# Side chains at the interface of a minibinder and a UPF0235 protein

Our target is the bacterial UPF0235 protein A3A21_02210.

Target sequence: MKIYVRAKPKSKKEYVKKLDEIHFEVAVREPPEDGKANQAVIKKLKEYFNLTFADISLVSGNTSKEKVFEINKDV

Starting minibinder: SMRYILRKLRFIIQIIVQLLNVNENEDEGGEKEMEGESLAAIRERISIAREAIGDGKDLIAKHPSPDTQKLLKRLNKLKRKSDRAKARVQ

Co-folded model of the target and the binder:
Amino acid sequence: MKIYVRAKPKSKKEYVKKLDEIHFEVAVREPPEDGKANQAVIKKLKEYFNLTFADISLVSGNTSKEKVFEINKDV
Amino acid sequence: SMRYILRKLRFIIQIIVQLLNVNENEDEGGEKEMEGESLAAIRERISIAREAIGDGKDLIAKHPSPDTQKLLKRLNKLKRKSDRAKARVQ
Repeated sequence: MKIYVRAKPKSKKEYVKKLDEIHFEVAVREPPEDGKANQAVIKKLKEYFNLTFADISLVSGNTSKEKVFEINKDV
Repeated sequence: SMRYILRKLRFIIQIIVQLLNVNENEDEGGEKEMEGESLAAIRERISIAREAIGDGKDLIAKHPSPDTQKLLKRLNKLKRKSDRAKARVQ
């Protein structure tokens, strides 16, 4: 399953907002530099969906606020 | 497919390396500290990295192959680096 995430780095509040079944907004306090925001977004999604690191991967948007993740629990 | 499993393992390893803030190519790798980062934040990064190491090892156990065993050697090296990092911040 692919989900589409709008990342909001350097946010005052951290949250995961479900916009629809496959679109999410994830706010993190970390800055966008050096992959810090990416790591924080992955952590938030892992918690939100109750996943391991084997269950989630970044498909595209490594340097973009518009990110695509793949979620597969049966791998 | 094994290619898919190897891609996931390489992604997990990338996450671990970033969280530990280490140079994987050094035999004696010290953690690079971020200026201004609190001790609690450093401990959290190490904890998350160690969780990712465990997840990677579990994935390898489900999909044994010569290629995943090579990645297991990398995870064991990263585990030792995480042990040293944990000891330094306790």

Every structure and outcome here is a computed prediction, not a laboratory measurement.

## 1. I15K+L59K

If we make I15K+L59K, the binder is predicted to bind the target worse. At the start, I15 on the binder's first helix rests against target F53, and L59 on its second helix meets target V75. The variant cannot be placed reliably on the target. Putting charge into hydrophobic contacts is a likely cost, though either lysine could be responsible. We keep the starting design.

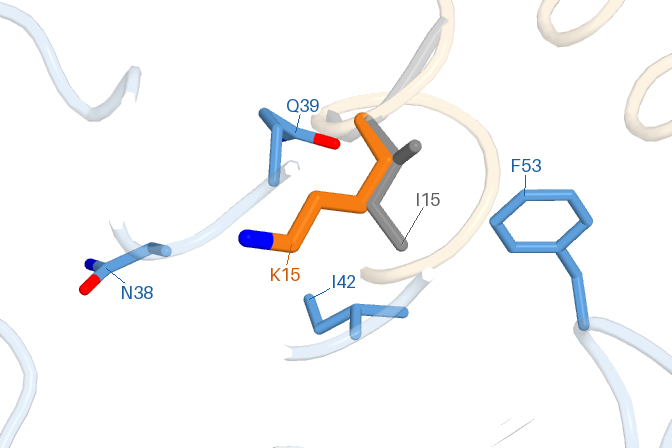
I15K overlaid on the earlier pose near target N38, Q39, I42 and F53, with the old side chain gray, the new one orange and target residues blue. These views use one predicted model apiece and draw its polar contacts as dashes; a bond that most other predictions lack is treated as absent in the text.

## 2. I12L

Next comes I12L, and predicted affinity falls relative to the starting design. Binder I12, on the first helix, touches target F53 and A54. Leucine is similarly hydrophobic and merely branches at a different carbon, yet no dependable binding arrangement emerges. The contacts do not explain why.

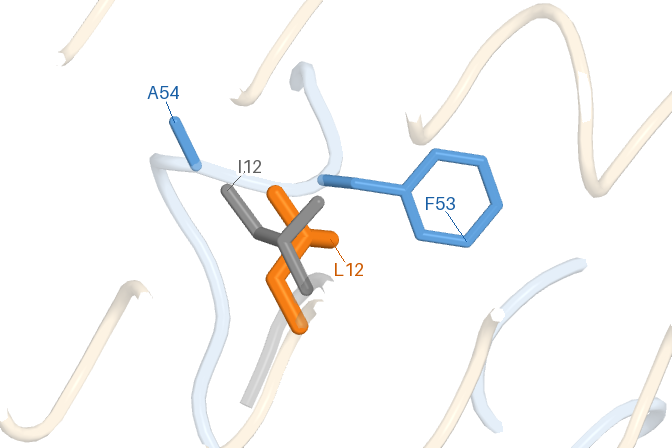
I12L beside target F53 and A54.

## 3. A52M

The binder with A52M is predicted to underperform the starting design. Binder A52, on the second helix, sets its methyl group against target F53. With methionine, the binder's placement becomes uncertain, perhaps because there is little room for a longer side chain.

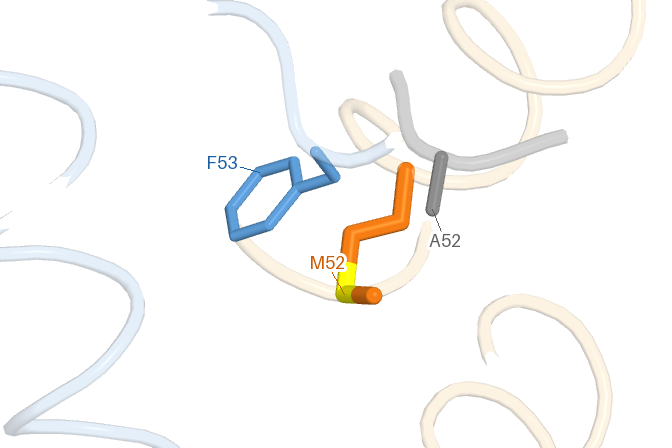
A52M next to target F53.

## 4. I15F+I48M

With I15F+I48M in place, predicted binding is far stronger than for the starting design. Where binder I15 meets only target F53, F15 also reaches Q39 and I42. On the second helix, M48 keeps the isoleucine's contacts with target K43 and F53. Elsewhere, binder Y4 shifts its packing from target V75 to N72, binder K8 stops packing against target A54, and binder Q18 loses a hydrogen bond to target Q39.

The aromatic ring plausibly covers this surface more fully, but we cannot separate its effect from the methionine's. We carry both mutations forward.

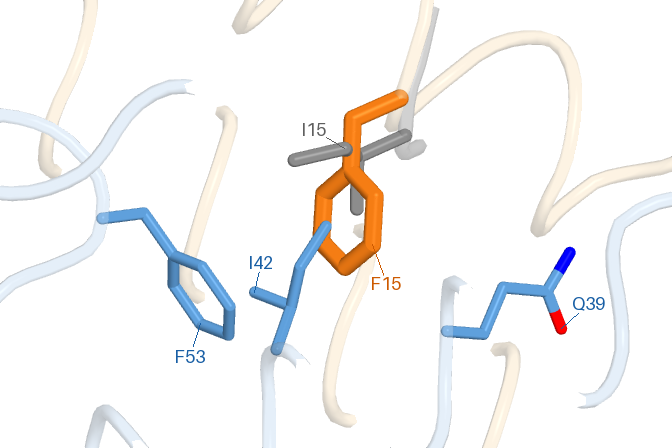
I15F among target Q39, I42 and F53.

## 5. K8V+E51I

Carrying K8V+E51I, the modelled complex appears far less stable than the best design so far. Beforehand, K8 on the binder's first helix hydrogen-bonds to the backbone of target A54. E51, on the second, forms a salt bridge with target K46 and leans on F53. Neither valine nor isoleucine can make those polar interactions, which may be why the variant finds no clear position.

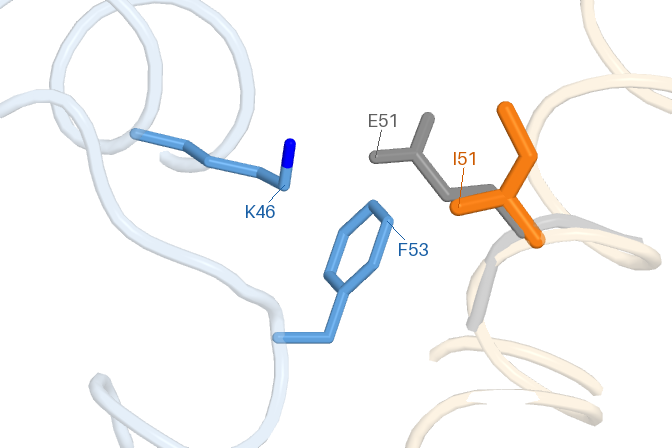
E51I with target K46 and F53.

## 6. I12L

If I12L is made on the I15F+I48M design, the binder is expected to bind better. Leucine touches target F53 and A54 just as isoleucine does. Meanwhile, binder Q18 loses a backbone hydrogen bond with target Q39, and binder D55 stops packing against target F53, so the contacts offer no obvious reason for the gain.

Notice that this same mutation hurts the starting design. Binder positions 12, 15 and 48 all meet target F53, so the preferred shape at one probably depends on the others. We keep I12L.

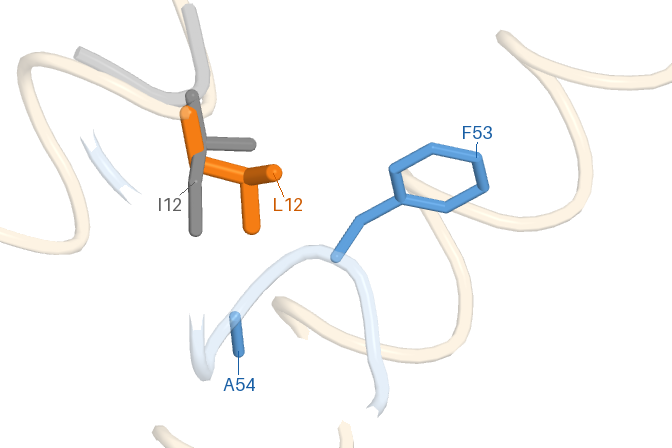
I12L beside target F53 and A54.

## 7. Q18T

We try Q18T, and predicted affinity roughly matches that of the best design so far. Binder Q18, on the first helix, now only grazes target Q39, and threonine just brushes target D34 and Q39. Neither seems to contribute much, and we stay with glutamine.

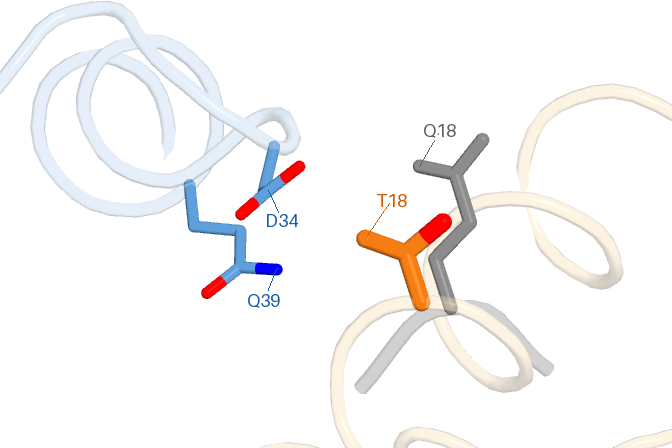
Q18T near target D34 and Q39.

## 8. E44F+E51N

The binder with E44F+E51N is predicted to fall far short of the best design so far. Binder E44 and E51, both on the second helix, form salt bridges with target K43 and K46, respectively. Both replacements are neutral, and the binder no longer settles convincingly on the target. Those lysines seem to favor acidic partners.

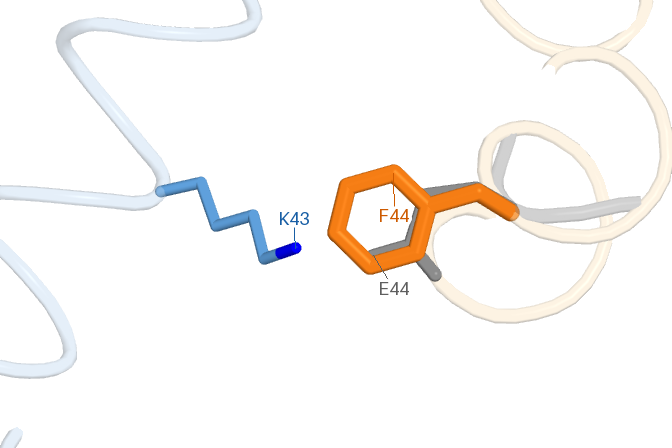
E44F overlaid on the earlier pose, beside target K43.

## 9. A52I+D55H

With A52I+D55H in place, computed binding is far weaker than for the best design so far. Binder A52 sits against target F53. About a helical turn along, binder D55 touches target T52 and hydrogen-bonds to the F53 backbone. Larger side chains could crowd this spot or break that bond, but we have no trustworthy structure to check.

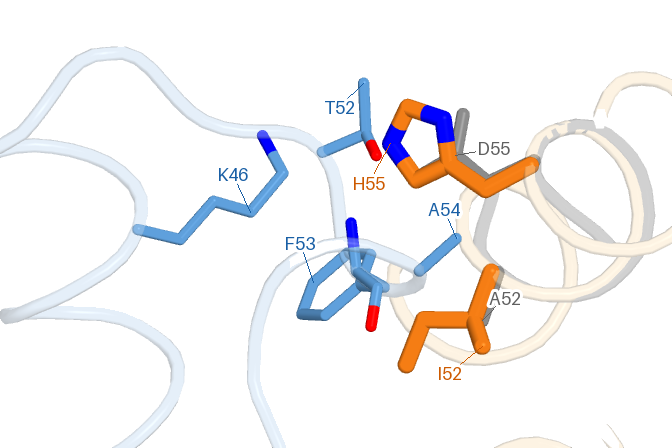
A52I+D55H overlaid on the earlier pose, with target K46, T52, F53 and A54.

## 10. F15H+D55M

Carrying F15H+D55M, the predicted complex looks much less stable than the best design so far. Histidine offers target Q39, I42 and F53 a smaller, more polar ring than binder F15. Methionine is unlikely to reproduce binder D55's hydrogen bond to the target backbone. Either change could account for the poorly defined complex.

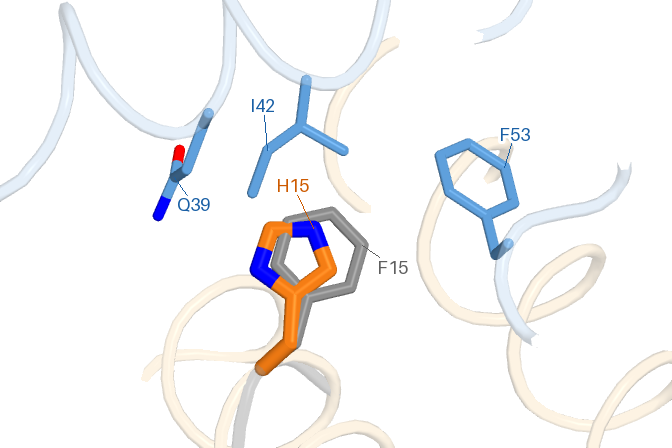
F15H overlaid on the earlier pose, among target Q39, I42 and F53.

## 11. Y4Q+D55I

If we make Y4Q+D55I, the binder is predicted to bind far worse, and its position on the target becomes unclear. Binder Y4, early in the first helix, hardly reaches target E70, whereas binder D55 bonds to the backbone of target F53. Isoleucine's side chain cannot do that, so D55I is the likelier cause, although it is not tested alone.

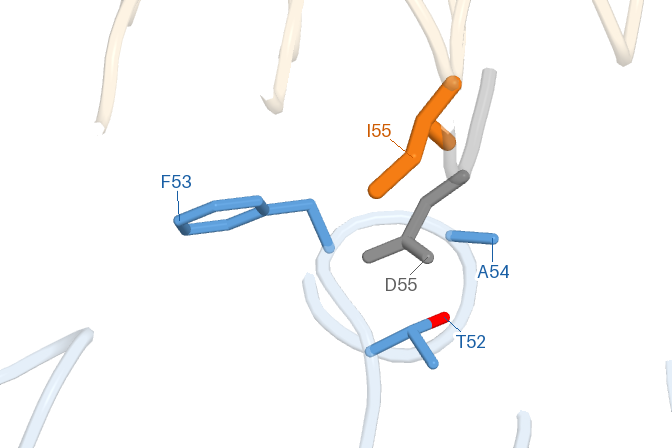
D55I near target T52, F53 and A54.

## 12. L12Y+E51Y

For the variant L12Y+E51Y, predicted affinity drops far below that of the best design so far. A tyrosine may be too bulky where binder L12 meets target F53 and A54, and replacing binder E51 removes the charge paired with target K46. The new contacts are too uncertain to interpret.

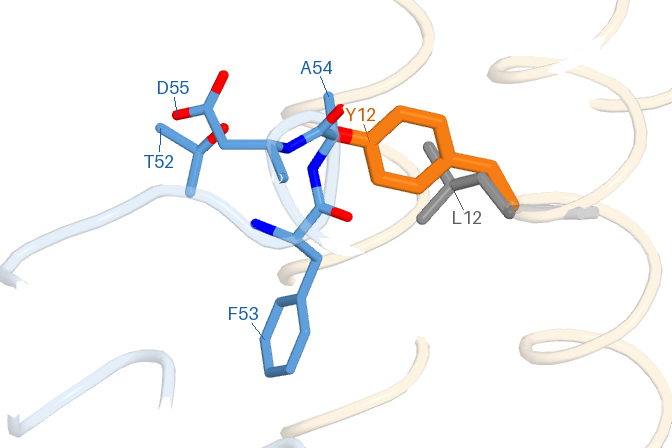
L12Y overlaid on the earlier pose, with target T52, F53, A54 and D55.

## 13. E51D+A52M

The binder with E51D+A52M is expected to underperform the best design so far by a wide margin, and has no reliable placement. Aspartate keeps the charge but may be too short to reach target K46 well. Methionine may again crowd target F53. Since A52M alone hurts the starting design, we cannot conclude that aspartate is to blame.

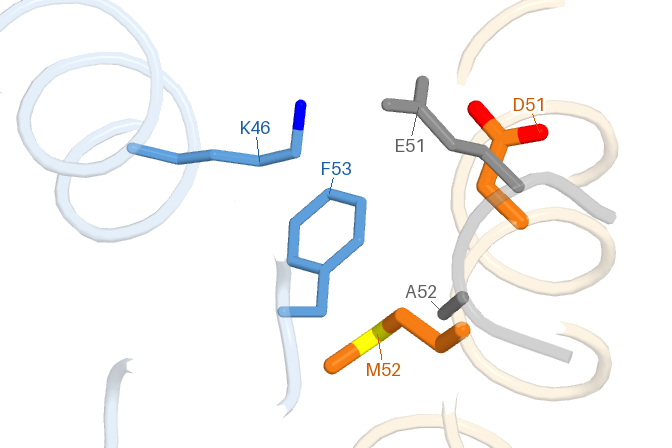
E51D+A52M beside target K46 and F53.

## 14. E44H

With E44H in place, predicted binding is weaker than for the best design so far. Histidine lies against target K43 and hydrogen-bonds to it, but the glutamate's salt bridge is gone. A largely neutral partner apparently does not make up for the lost charge.

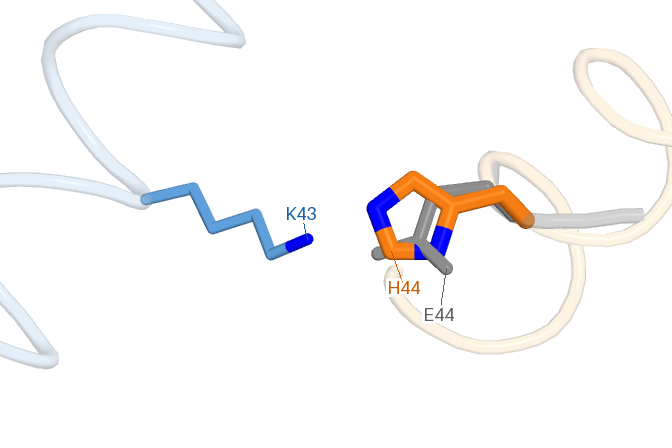
E44H next to target K43.

## 15. E44Y

Carrying E44Y, the modelled complex appears less stable than the best design so far. Tyrosine trades the salt bridge with target K43 for packing alone. Both single mutations at binder position 44 keep contact with that lysine and still lose ground, suggesting that the negative charge matters.

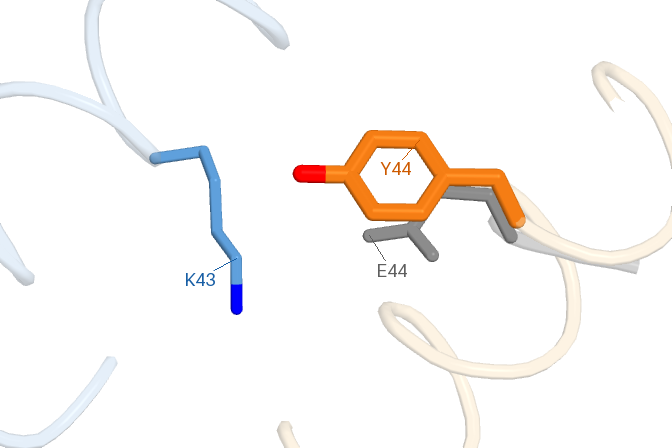
E44Y next to target K43.

## 16. Y4K+K8R

If Y4K+K8R is made, the binder is predicted to bind better than the best design so far. Binder K4 forms a salt bridge with target E70, which tyrosine only skims. Binder R8 keeps the hydrogen bond to the backbone of target A54, adds a salt bridge with target D55 and rests against target N72. Better charge pairing plausibly explains the gain, though we cannot divide the credit. We keep both mutations.

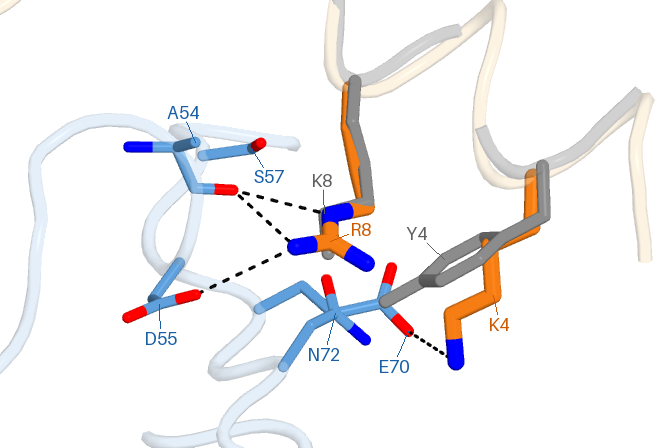
Y4K+K8R with target A54, D55, S57, E70 and N72.

## What this target wants from a binder

Our best design overall carries Y4K+K8R+I12L+I15F+I48M. Its interface is confidently modelled, and it is predicted to bind far better than the start.

Final sequence: SMRKILRRLRFLIQFIVQLLNVNENEDEGGEKEMEGESLAAIRERISMAREAIGDGKDLIAKHPSPDTQKLLKRLNKLKRKSDRAKARVQ

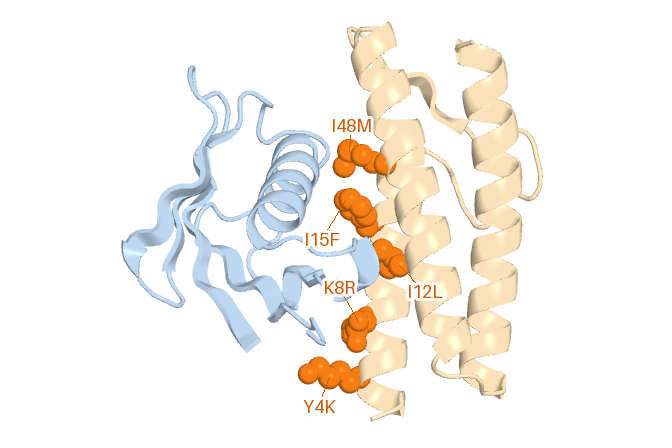
The whole final complex, with the target pale blue, the binder pale orange and the side chains that differ from the start as orange spheres.

The predictions favor a close hydrophobic fit around target F53: aromatic F15 together with flexible M48, leucine at binder position 12 once those are present, and small A52. Binder F11 covers target I42, S57 and L58, and binder L19 meets target Q39, though neither is varied here. Binder L59 adds a nonpolar contact with target A54.

Around that core, they favor complementary polar groups. Acidic E44 and E51 on the binder face target K43 and K46, basic K4 and R8 face target E70 and D55, and the binder's own D55 hydrogen-bonds to the target backbone. Of these, only position 44 is tested by itself.

Finally, the predictions suggest avoiding charged or polar side chains at binder position 15, extra bulk at 52, and loss of the acids at 44, 51 and 55. And as I12L shows, a mutation that fares poorly can deserve another look once its neighbors change.